Engineer: The target is a carboxypeptidase regulatory-like domain-containing protein from a Xanthomonadales bacterium, and the binder is a nanobody, numbered sequentially along its chain.

Target sequence: MSDPVTGAIRGSVTDTQGEDLPGVTVTLKGLSNSQPTKVVVSDAEGQFRFLGLPPGQYEVIAQMAGFSPFDDRDVYVRIDQTTQVRVVLSPNHME

Starting nanobody: QVQLVESGGGLVQAGGSLRLSCAASGYTFSIIWTGWYRQAPGKERELVAGIFNDDGSTYYADSVKGRFTISRDNAKNTVYLQMNSLKPEDTAVYYCAAKSILNLGYDYWGQGTQVTVSS

Folding the sequences together gives this model.
């Protein structure tokens, strides 16, 4: 049984060489609704998820020390769907 | 509240070994992830290895795979980094950091321990 008023976000975090990055802080903010900010940590395989989300536009931010932050404000959640987000973190360098 | 103290750094010849320790105190039960990071002069801090508290799953950067091993002693609330086959490019200040389930938006950091590998 699905919840007809919610959807989900799933995603992965890798470095620029495609290696999974665990321990990345992933923050979700609702942009078109009053969804409270949620925070999770990528797992040992670099995966994260947010379940039970009202439909709308969201911002996904991924942060890890030593990497430039990822920020995507064009993440859309639809009823009974799982939106996929692919996060690639670039190392801080050439600074 | 979590406090971390690193130890075990020093000067070692290339090809040698060191074991770093990251001793945690305070609300250690809340720690879900501990990572070892390093920062060489003029470079950005980088993740070297990490371990999840719940299932012991580990991560290693490509530059250290096969040479470094992260482990945890739950009784001592201590995470270790065994560094073998050390190279001059491993020279850096090594930091441990922890994430607490009670405050996922904040990383707790140790003060760092210097590792110097001479050729």
């Amino acid at each position: 049984m699905s919840d007809p008023v919610t959807g989900a976000i799933r995603g992965s975090v890798t470095d620029t060489q495609g290696e999974d990055l665990p321990g990345v802080t992933v923050t979700l903010k609702g942009l078109s609704n009053s969804q409270p900010t949620k925070v999770v940590v990528s797992d040992a395989e670099g995966q994260f998820r947010f379940l039970g989300l009202p439909p709308g536009q969201y911002e996904v931010i991924a942060q890890m020390a030593g990497f430039s932050p990822f920020d995507d404000r064009d993440v859309y959640v639809r009823i009974d769907q799982t939106t996929q987000v692919r996060v690639v973190l670039s190392p801080n360098h050439m600074e | 509240q979590v406090q971390l103290v690193e130890s075990g750094g020093g000067l070692v010849q290339a090809g040698g070994s060191l074991r770093l320790s990251c001793a945690a105190s305070g609300y250690t039960f809340s720690i879900i992830w501990t990572g070892w990071y390093r920062q060489a002069p003029g470079k950005e801090r980088e993740l070297v290895a990490g371990i999840f508290n719940d299932d012991g799953s580990t991560y290693y950067a490509d530059s250290v795979k096969g040479r470094f091993t992260i482990s945890r002693d739950n009784a001592k609330n201590t995470v270790y980094l065994q560094m073998n086959s050390l190279k001059p490019e491993d020279t850096a200040v090594y930091y441990c950091a922890a994430k607490s389930i009670l405050n996922l938006g904040y990383d707790y950091w140790g003060q760092g321990t210097q590792v110097t590998v001479s050729s």

What is the site like?

Analyst: It combines strand residues of the target, including Thr25, Val39 and Val41, with loop residues such as Asp15, Glu19, Pro22, Ala44, Met64 and Ala65. All structures and binding changes here are predictions, not measurements.

Engineer: Each variant is compared with the parent sequence, the best design so far. How do Y59R in CDR2 and K99Y and G105S in CDR3 affect binding?

Analyst: Negatively, most likely. Neither this variant nor the starting nanobody has a reliable placement on the target, so contacts cannot explain it.

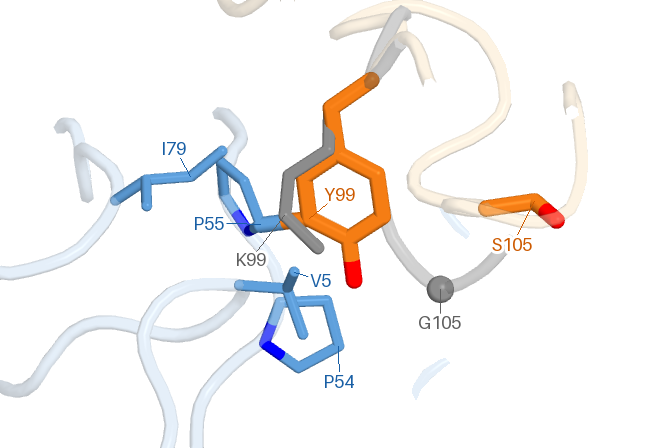
K99Y and G105S beside target Val5, Pro54, Pro55 and Ile79, with old side chains gray, new ones orange and target residues blue. Here and below, any dashes link polar atoms that lie close in one sampled model; the text counts only contacts that most of the models share.

Engineer: Would W33T in CDR1, with L104I in CDR3, be preferred over the parent sequence?

Analyst: No, the parent is predicted to bind better. The variant gives up a large aromatic ring, but its position is too uncertain to interpret.

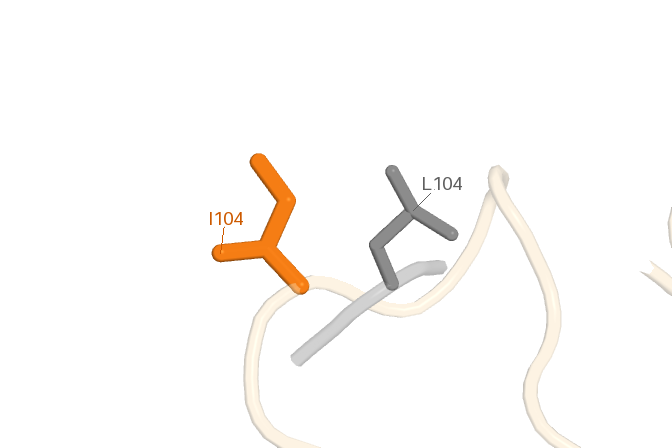
L104I, with no target residue close enough to draw.

Engineer: Do W33L, F52V and Y59F strengthen binding?

Analyst: No, predicted binding weakens. Two rings in CDR1 and CDR2 become aliphatic and a hydroxyl disappears, with no dependable interface emerging.

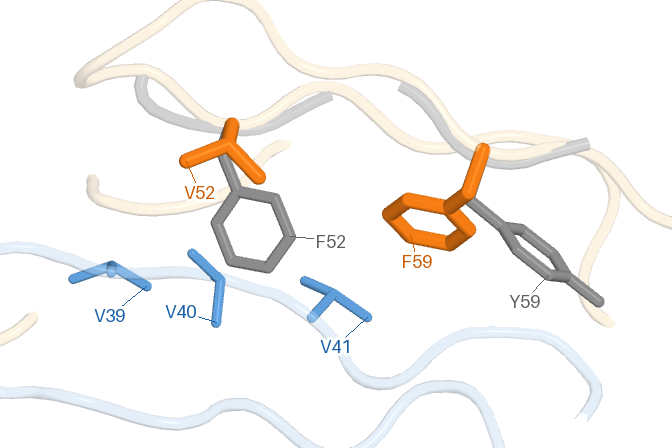
F52V and Y59F beside target Val39, Val40 and Val41.

Engineer: Label F52L, K99I and L104P: beneficial, detrimental or neutral?

Analyst: Detrimental, by prediction. The edits remove a charge and stiffen CDR3, but the docking stays unresolved.

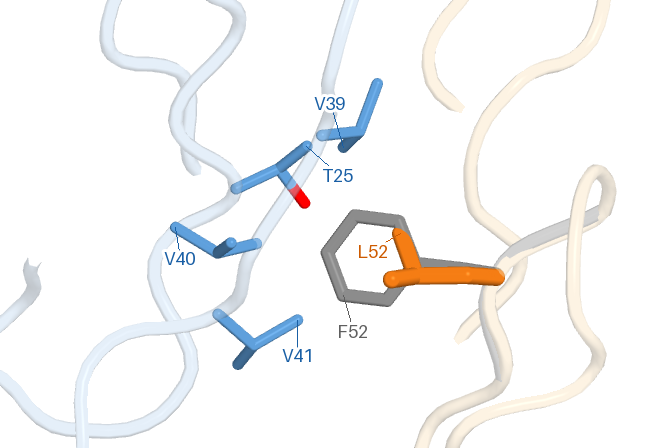
F52L beside target Thr25, Val39, Val40 and Val41.

Engineer: Do T34M in CDR1 and N103G and D107S in CDR3 make a poorer binder?

Analyst: Yes, it is expected to be poorer. Again, there are no trustworthy contacts to say why.

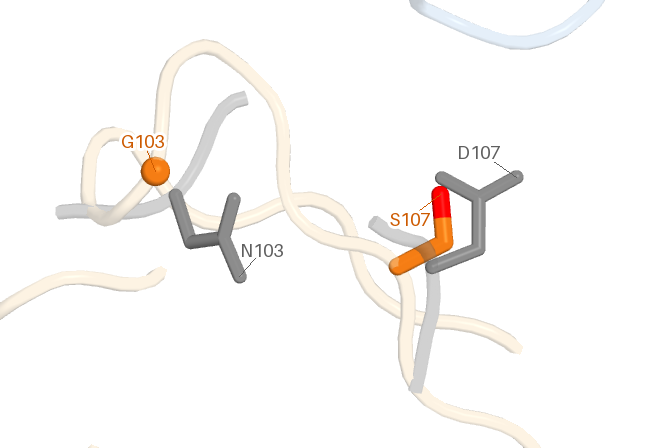
D107S and N103G, with no target residue within drawing range.

Engineer: Do F52Y, K99R and L104K tend to improve or spoil binding?

Analyst: They tend to spoil it in the model. The added hydroxyl and positive charge bring no settled placement, and the starting sequence remains the parent.

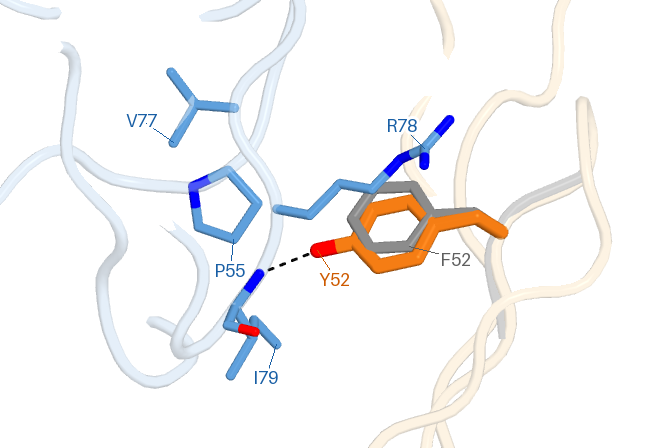
F52Y beside target Pro55, Val77, Arg78 and Ile79.

Engineer: What is the impact of F52V and S57H, both in CDR2?

Analyst: Positive, most likely. The nanobody now takes a definite position, with Val52 against target Pro22 and Ala44, and His57 also against Ala44. Those small nonpolar residues plausibly suit a compact aliphatic partner and a flat ring. F52V also appears in an earlier losing variant, so its companions seem to matter. Both edits carry forward.

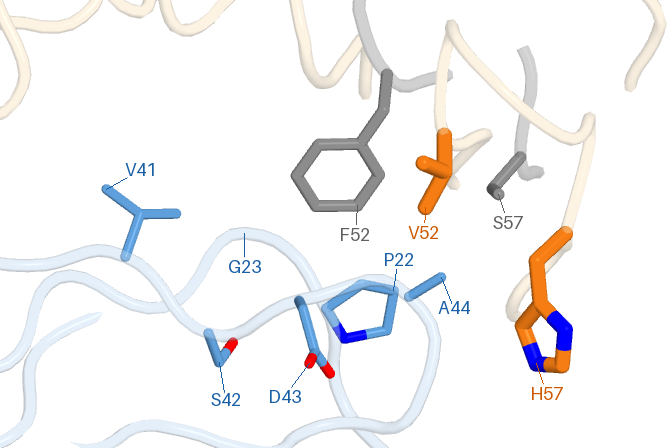
F52V and S57H among target Pro22, Gly23, Val41, Asp43 and Ala44.

Engineer: Would I32Y in CDR1, with L104I, be preferred?

Analyst: No, the parent is predicted to bind far better. Its Ile32 rests on target Val41 and its Leu104 on Val39 and Val41, whereas the variant has no reliable placement. A tyrosine may crowd this valine patch, though the edits cannot be separated.

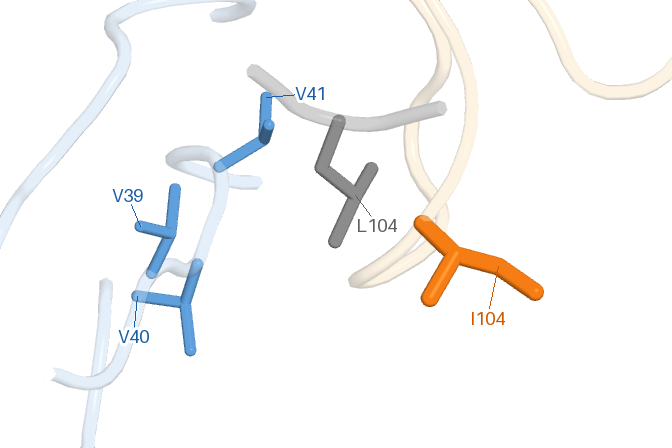
L104I beside target Val39, Val40 and Val41.

Engineer: Do I32W, Y59N and L104M bring stronger binding?

Analyst: No, predicted binding weakens sharply and the docking becomes uncertain. Besides altering both of those valine partners, the variant removes Tyr59, which hydrogen-bonds to target Asp15 and lies against Glu19 and Leu21. Asparagine is probably too short to do both jobs.

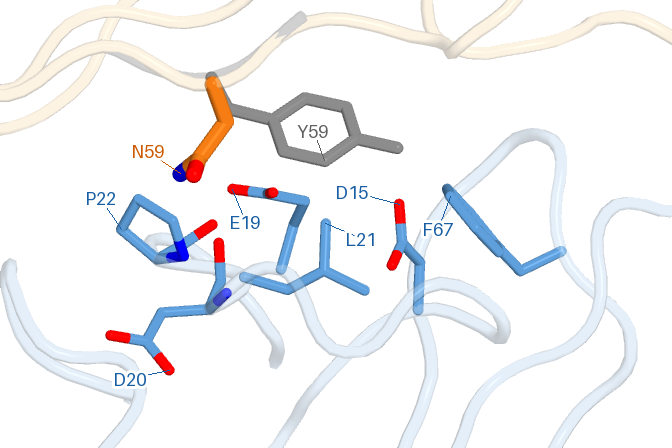
Y59N near target Asp15, Glu19, Leu21 and Pro22.

Engineer: Which label fits D55W in CDR2, with K99D and L104Y?

Analyst: Strongly detrimental, as modelled, with no clear pose left. Asp55 only grazes target Ala44, while Lys99 hydrogen-bonds to Thr25 and contacts Gly23 and Val41. A carboxylate and a bulky ring beside the target's valines may fit poorly.

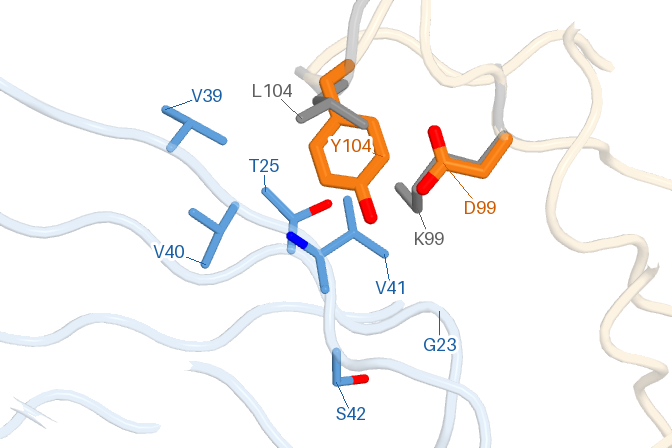
L104Y and K99D near target Gly23, Thr25, Val39 and Val41.

Engineer: Do I32N, H57F and Y59R give a poorer binder?

Analyst: Yes, a much poorer one is predicted, without a dependable placement. The edits change residues touching target Val41, Ala44 and Asp15 at once. Polar asparagine is an unlikely partner for valine, and although arginine could pair with the target's acids, it lacks tyrosine's ring.

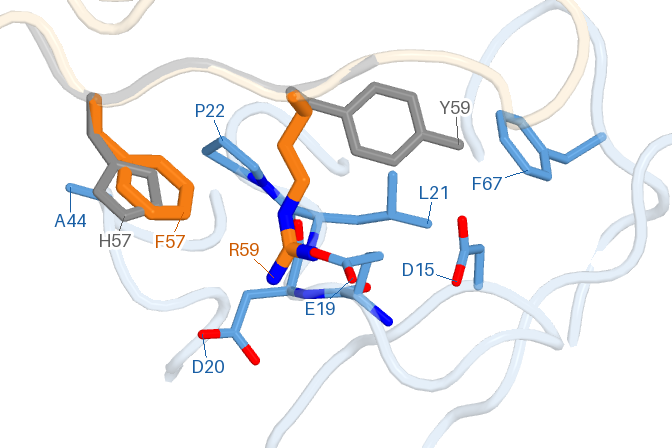
Y59R and H57F near target Asp15, Glu19, Leu21 and Ala44.

Engineer: Do V52L, D54S and L104P improve or spoil binding?

Analyst: They tend to improve it in the model. Leu52 keeps target Pro22 and Ala44 and also reaches Asp43. Pro104 gives up Val41 but keeps Val39, and its backbone hydrogen-bonds to Thr25. Framework Glu44 now meets target His93. Position 54 has no persistent contact before or after, though losing an acid may help near this acidic surface. All three edits join the parent, with the credit unresolved.

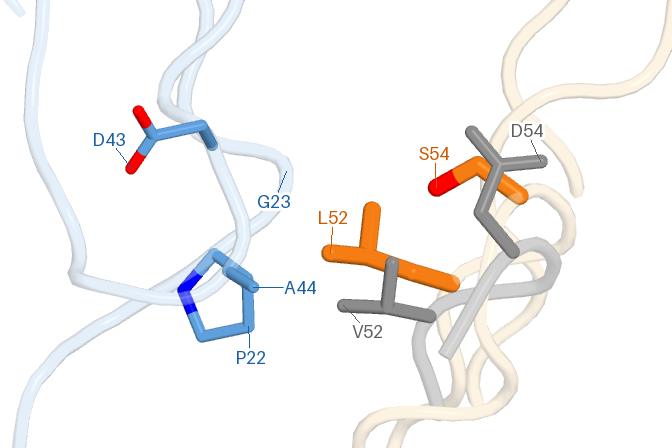
V52L and D54S near target Pro22, Gly23, Asp43 and Ala44.

Engineer: How would you describe the impact of Y59R, K99S and G105V?

Analyst: Very negative, most likely, and the placement becomes unreliable. Tyr59 and Lys99, which hydrogen-bond to target Asp15 and Thr25 respectively, both go. Gly105 only brushes Thr25, but valine could restrict the CDR3 backbone.

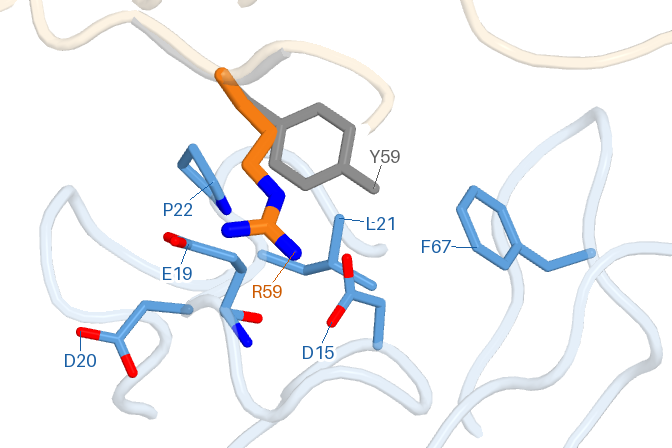
Y59R near target Asp15, Glu19, Leu21 and Pro22.

Engineer: Would L52F, D55S and Y59F be preferred over the parent sequence?

Analyst: No, the parent is expected to bind better. Phe52 touches the same target residues as leucine, and Ser55 loses only a marginal contact with Ala44. Phe59 keeps Pro22 but loses Glu19, Leu21 and the Asp15 hydrogen bond, suggesting that tyrosine's hydroxyl matters. Binder Trp33 trades target Met64 for Pro22, while framework Tyr37 loses its bond to the Ala65 backbone and Leu47 leaves Phe67.

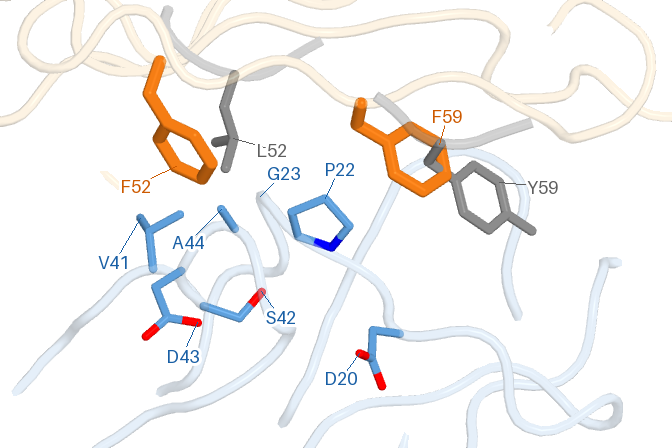
L52F and Y59F near target Asp20, Pro22, Asp43 and Ala44.

Engineer: Do W33R and Y59L strengthen binding?

Analyst: No, computed binding falls steeply and no clear pose survives. Trp33 covers target Gly23 and Met64, and a glycine leaves room for a broad ring that flexible, charged arginine probably cannot imitate. Leu59 also has no hydroxyl for Asp15.

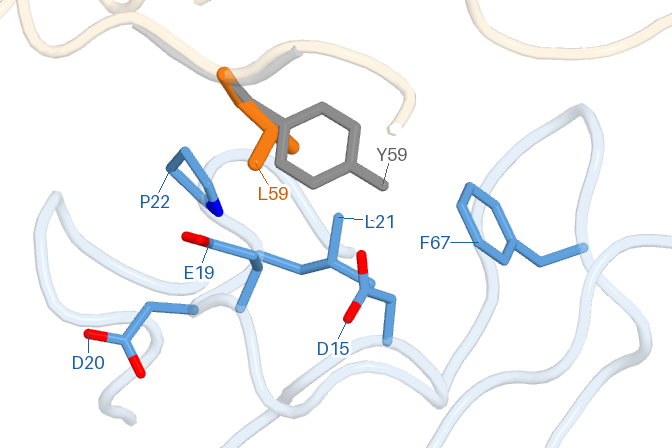
Y59L near target Asp15, Glu19, Leu21 and Pro22.

Engineer: Choose one label for K99T, P104V and D107Y, all in CDR3.

Analyst: Beneficial, by prediction. Asp107 hardly reaches target Ala65, whereas Tyr107 lies against Met64 and Ala65 and hydrogen-bonds to the Ala65 backbone. Val104 contacts Thr25 and Val39, without proline's backbone bond. Thr99 drops lysine's contacts with Thr25 and Val41, so those appear dispensable here, and binder Leu47 loses target Met64. Tyr107 plausibly outweighs these losses, although it is never tested alone. All three carry forward.

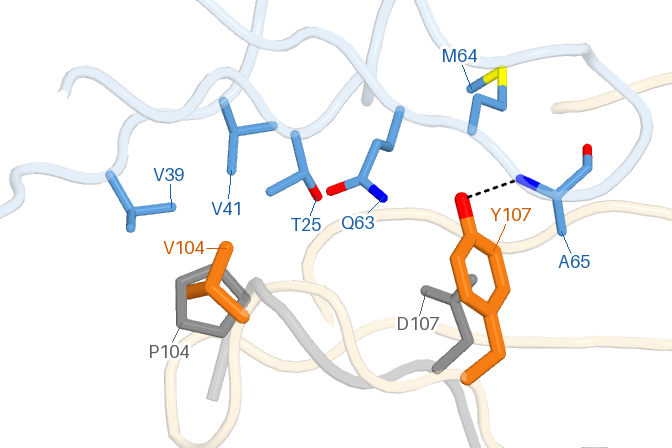
P104V and D107Y near target Thr25, Val39, Met64 and Ala65.

Engineer: Do I32L and L52Y make a poorer binder?

Analyst: Yes, far poorer in the model, with uncertain docking. Leucine changes the branching against target Val41, and tyrosine brings bulk and a hydroxyl to Pro22 and Ala44. Either could disturb the fit.

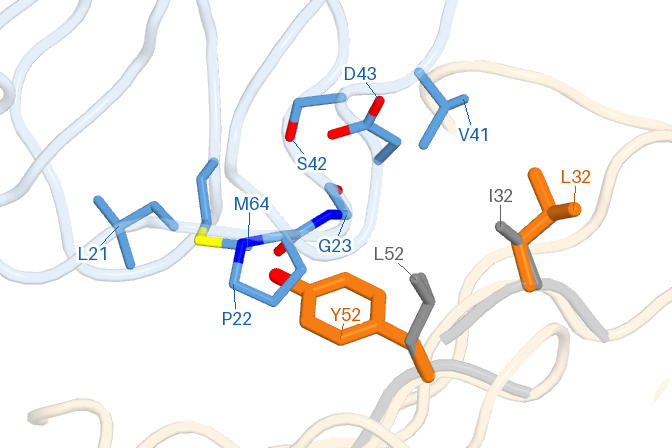
L52Y and I32L near target Pro22, Gly23, Val41 and Asp43.

Engineer: Do Y59N and G105A tend to improve or spoil binding?

Analyst: They are predicted to spoil it badly, leaving no reliable placement. Tyr59's hold on target Asp15, Glu19 and Leu21 is the obvious loss, but adding a methyl at Gly105, beside target Thr25, may contribute.

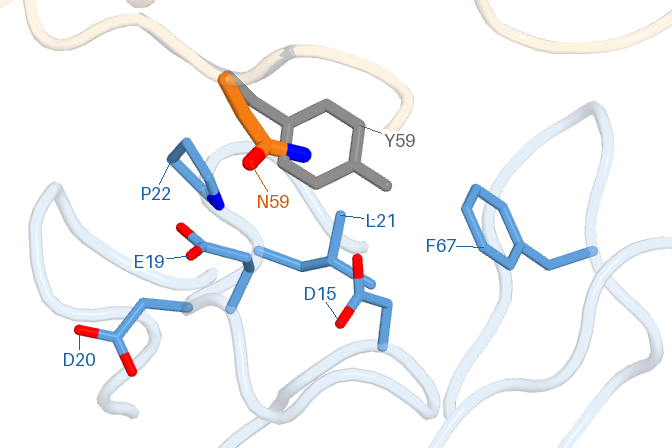
Y59N beside target Asp15, Glu19, Asp20 and Leu21.

Engineer: What is the impact of L52F, D55H and Y59N?

Analyst: Strongly negative, most likely, with the pose again unresolved. Asp55 barely meets target Ala44, and an earlier variant stays docked with Phe52, so suspicion falls mainly on replacing Tyr59 with asparagine.

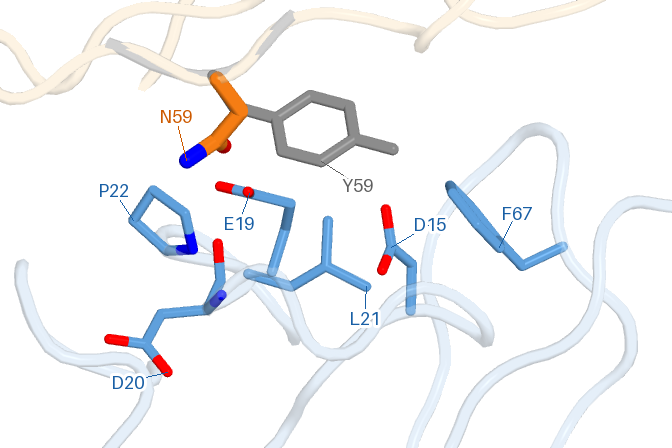
Y59N near target Asp15, Glu19, Leu21 and Phe67.

Engineer: Which design is best overall?

Analyst: The one carrying F52L, D54S, S57H, K99T, L104V and D107Y. It is predicted to bind far better than the start, with moderate confidence in its interface.

Final nanobody: QVQLVESGGGLVQAGGSLRLSCAASGYTFSIIWTGWYRQAPGKERELVAGILNSDGHTYYADSVKGRFTISRDNAKNTVYLQMNSLKPEDTAVYYCAATSILNVGYYYWGQGTQVTVSS

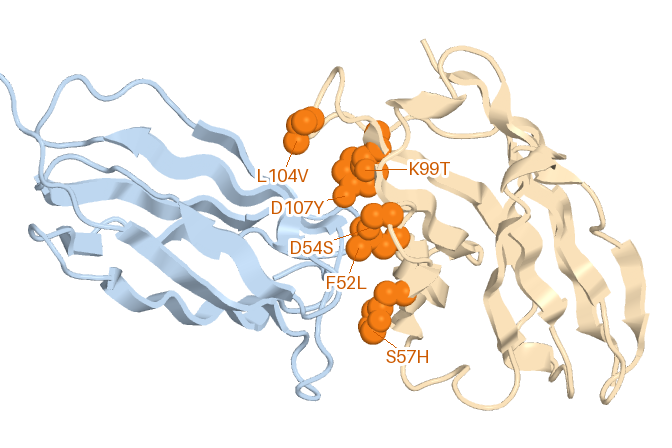
The whole final complex, with the target pale blue, the binder pale orange and side chains that differ from the start as orange spheres.

Engineer: What does this target want from a binder?

Analyst: The predictions favor aliphatic side chains on its small nonpolar residues: binder Ile32 on Val41, Val104 on Thr25 and Val39, and Leu52 on Pro22 and Ala44.

They also favor rings that both pack and hydrogen-bond. Binder Tyr59 bonds to target Asp15 and covers Glu19 and Leu21. Trp33 covers Gly23 and Met64 and bonds to the Pro22 backbone, while His57 bonds to the backbone of Ala44 and Tyr107 to that of Ala65.

The framework contributes too: Tyr37 and Trp109 meet target Ala65, Leu47 meets Phe67, Glu44 touches Asn92 and His93, and Lys65 forms a salt bridge with Glu19.

The predictions argue most consistently against replacing Tyr59. They also discourage changing Ile32, Trp33 or Gly105, and putting aromatic bulk at binder positions 52 or 104. Since every variant combines edits, each of these preferences remains an inference.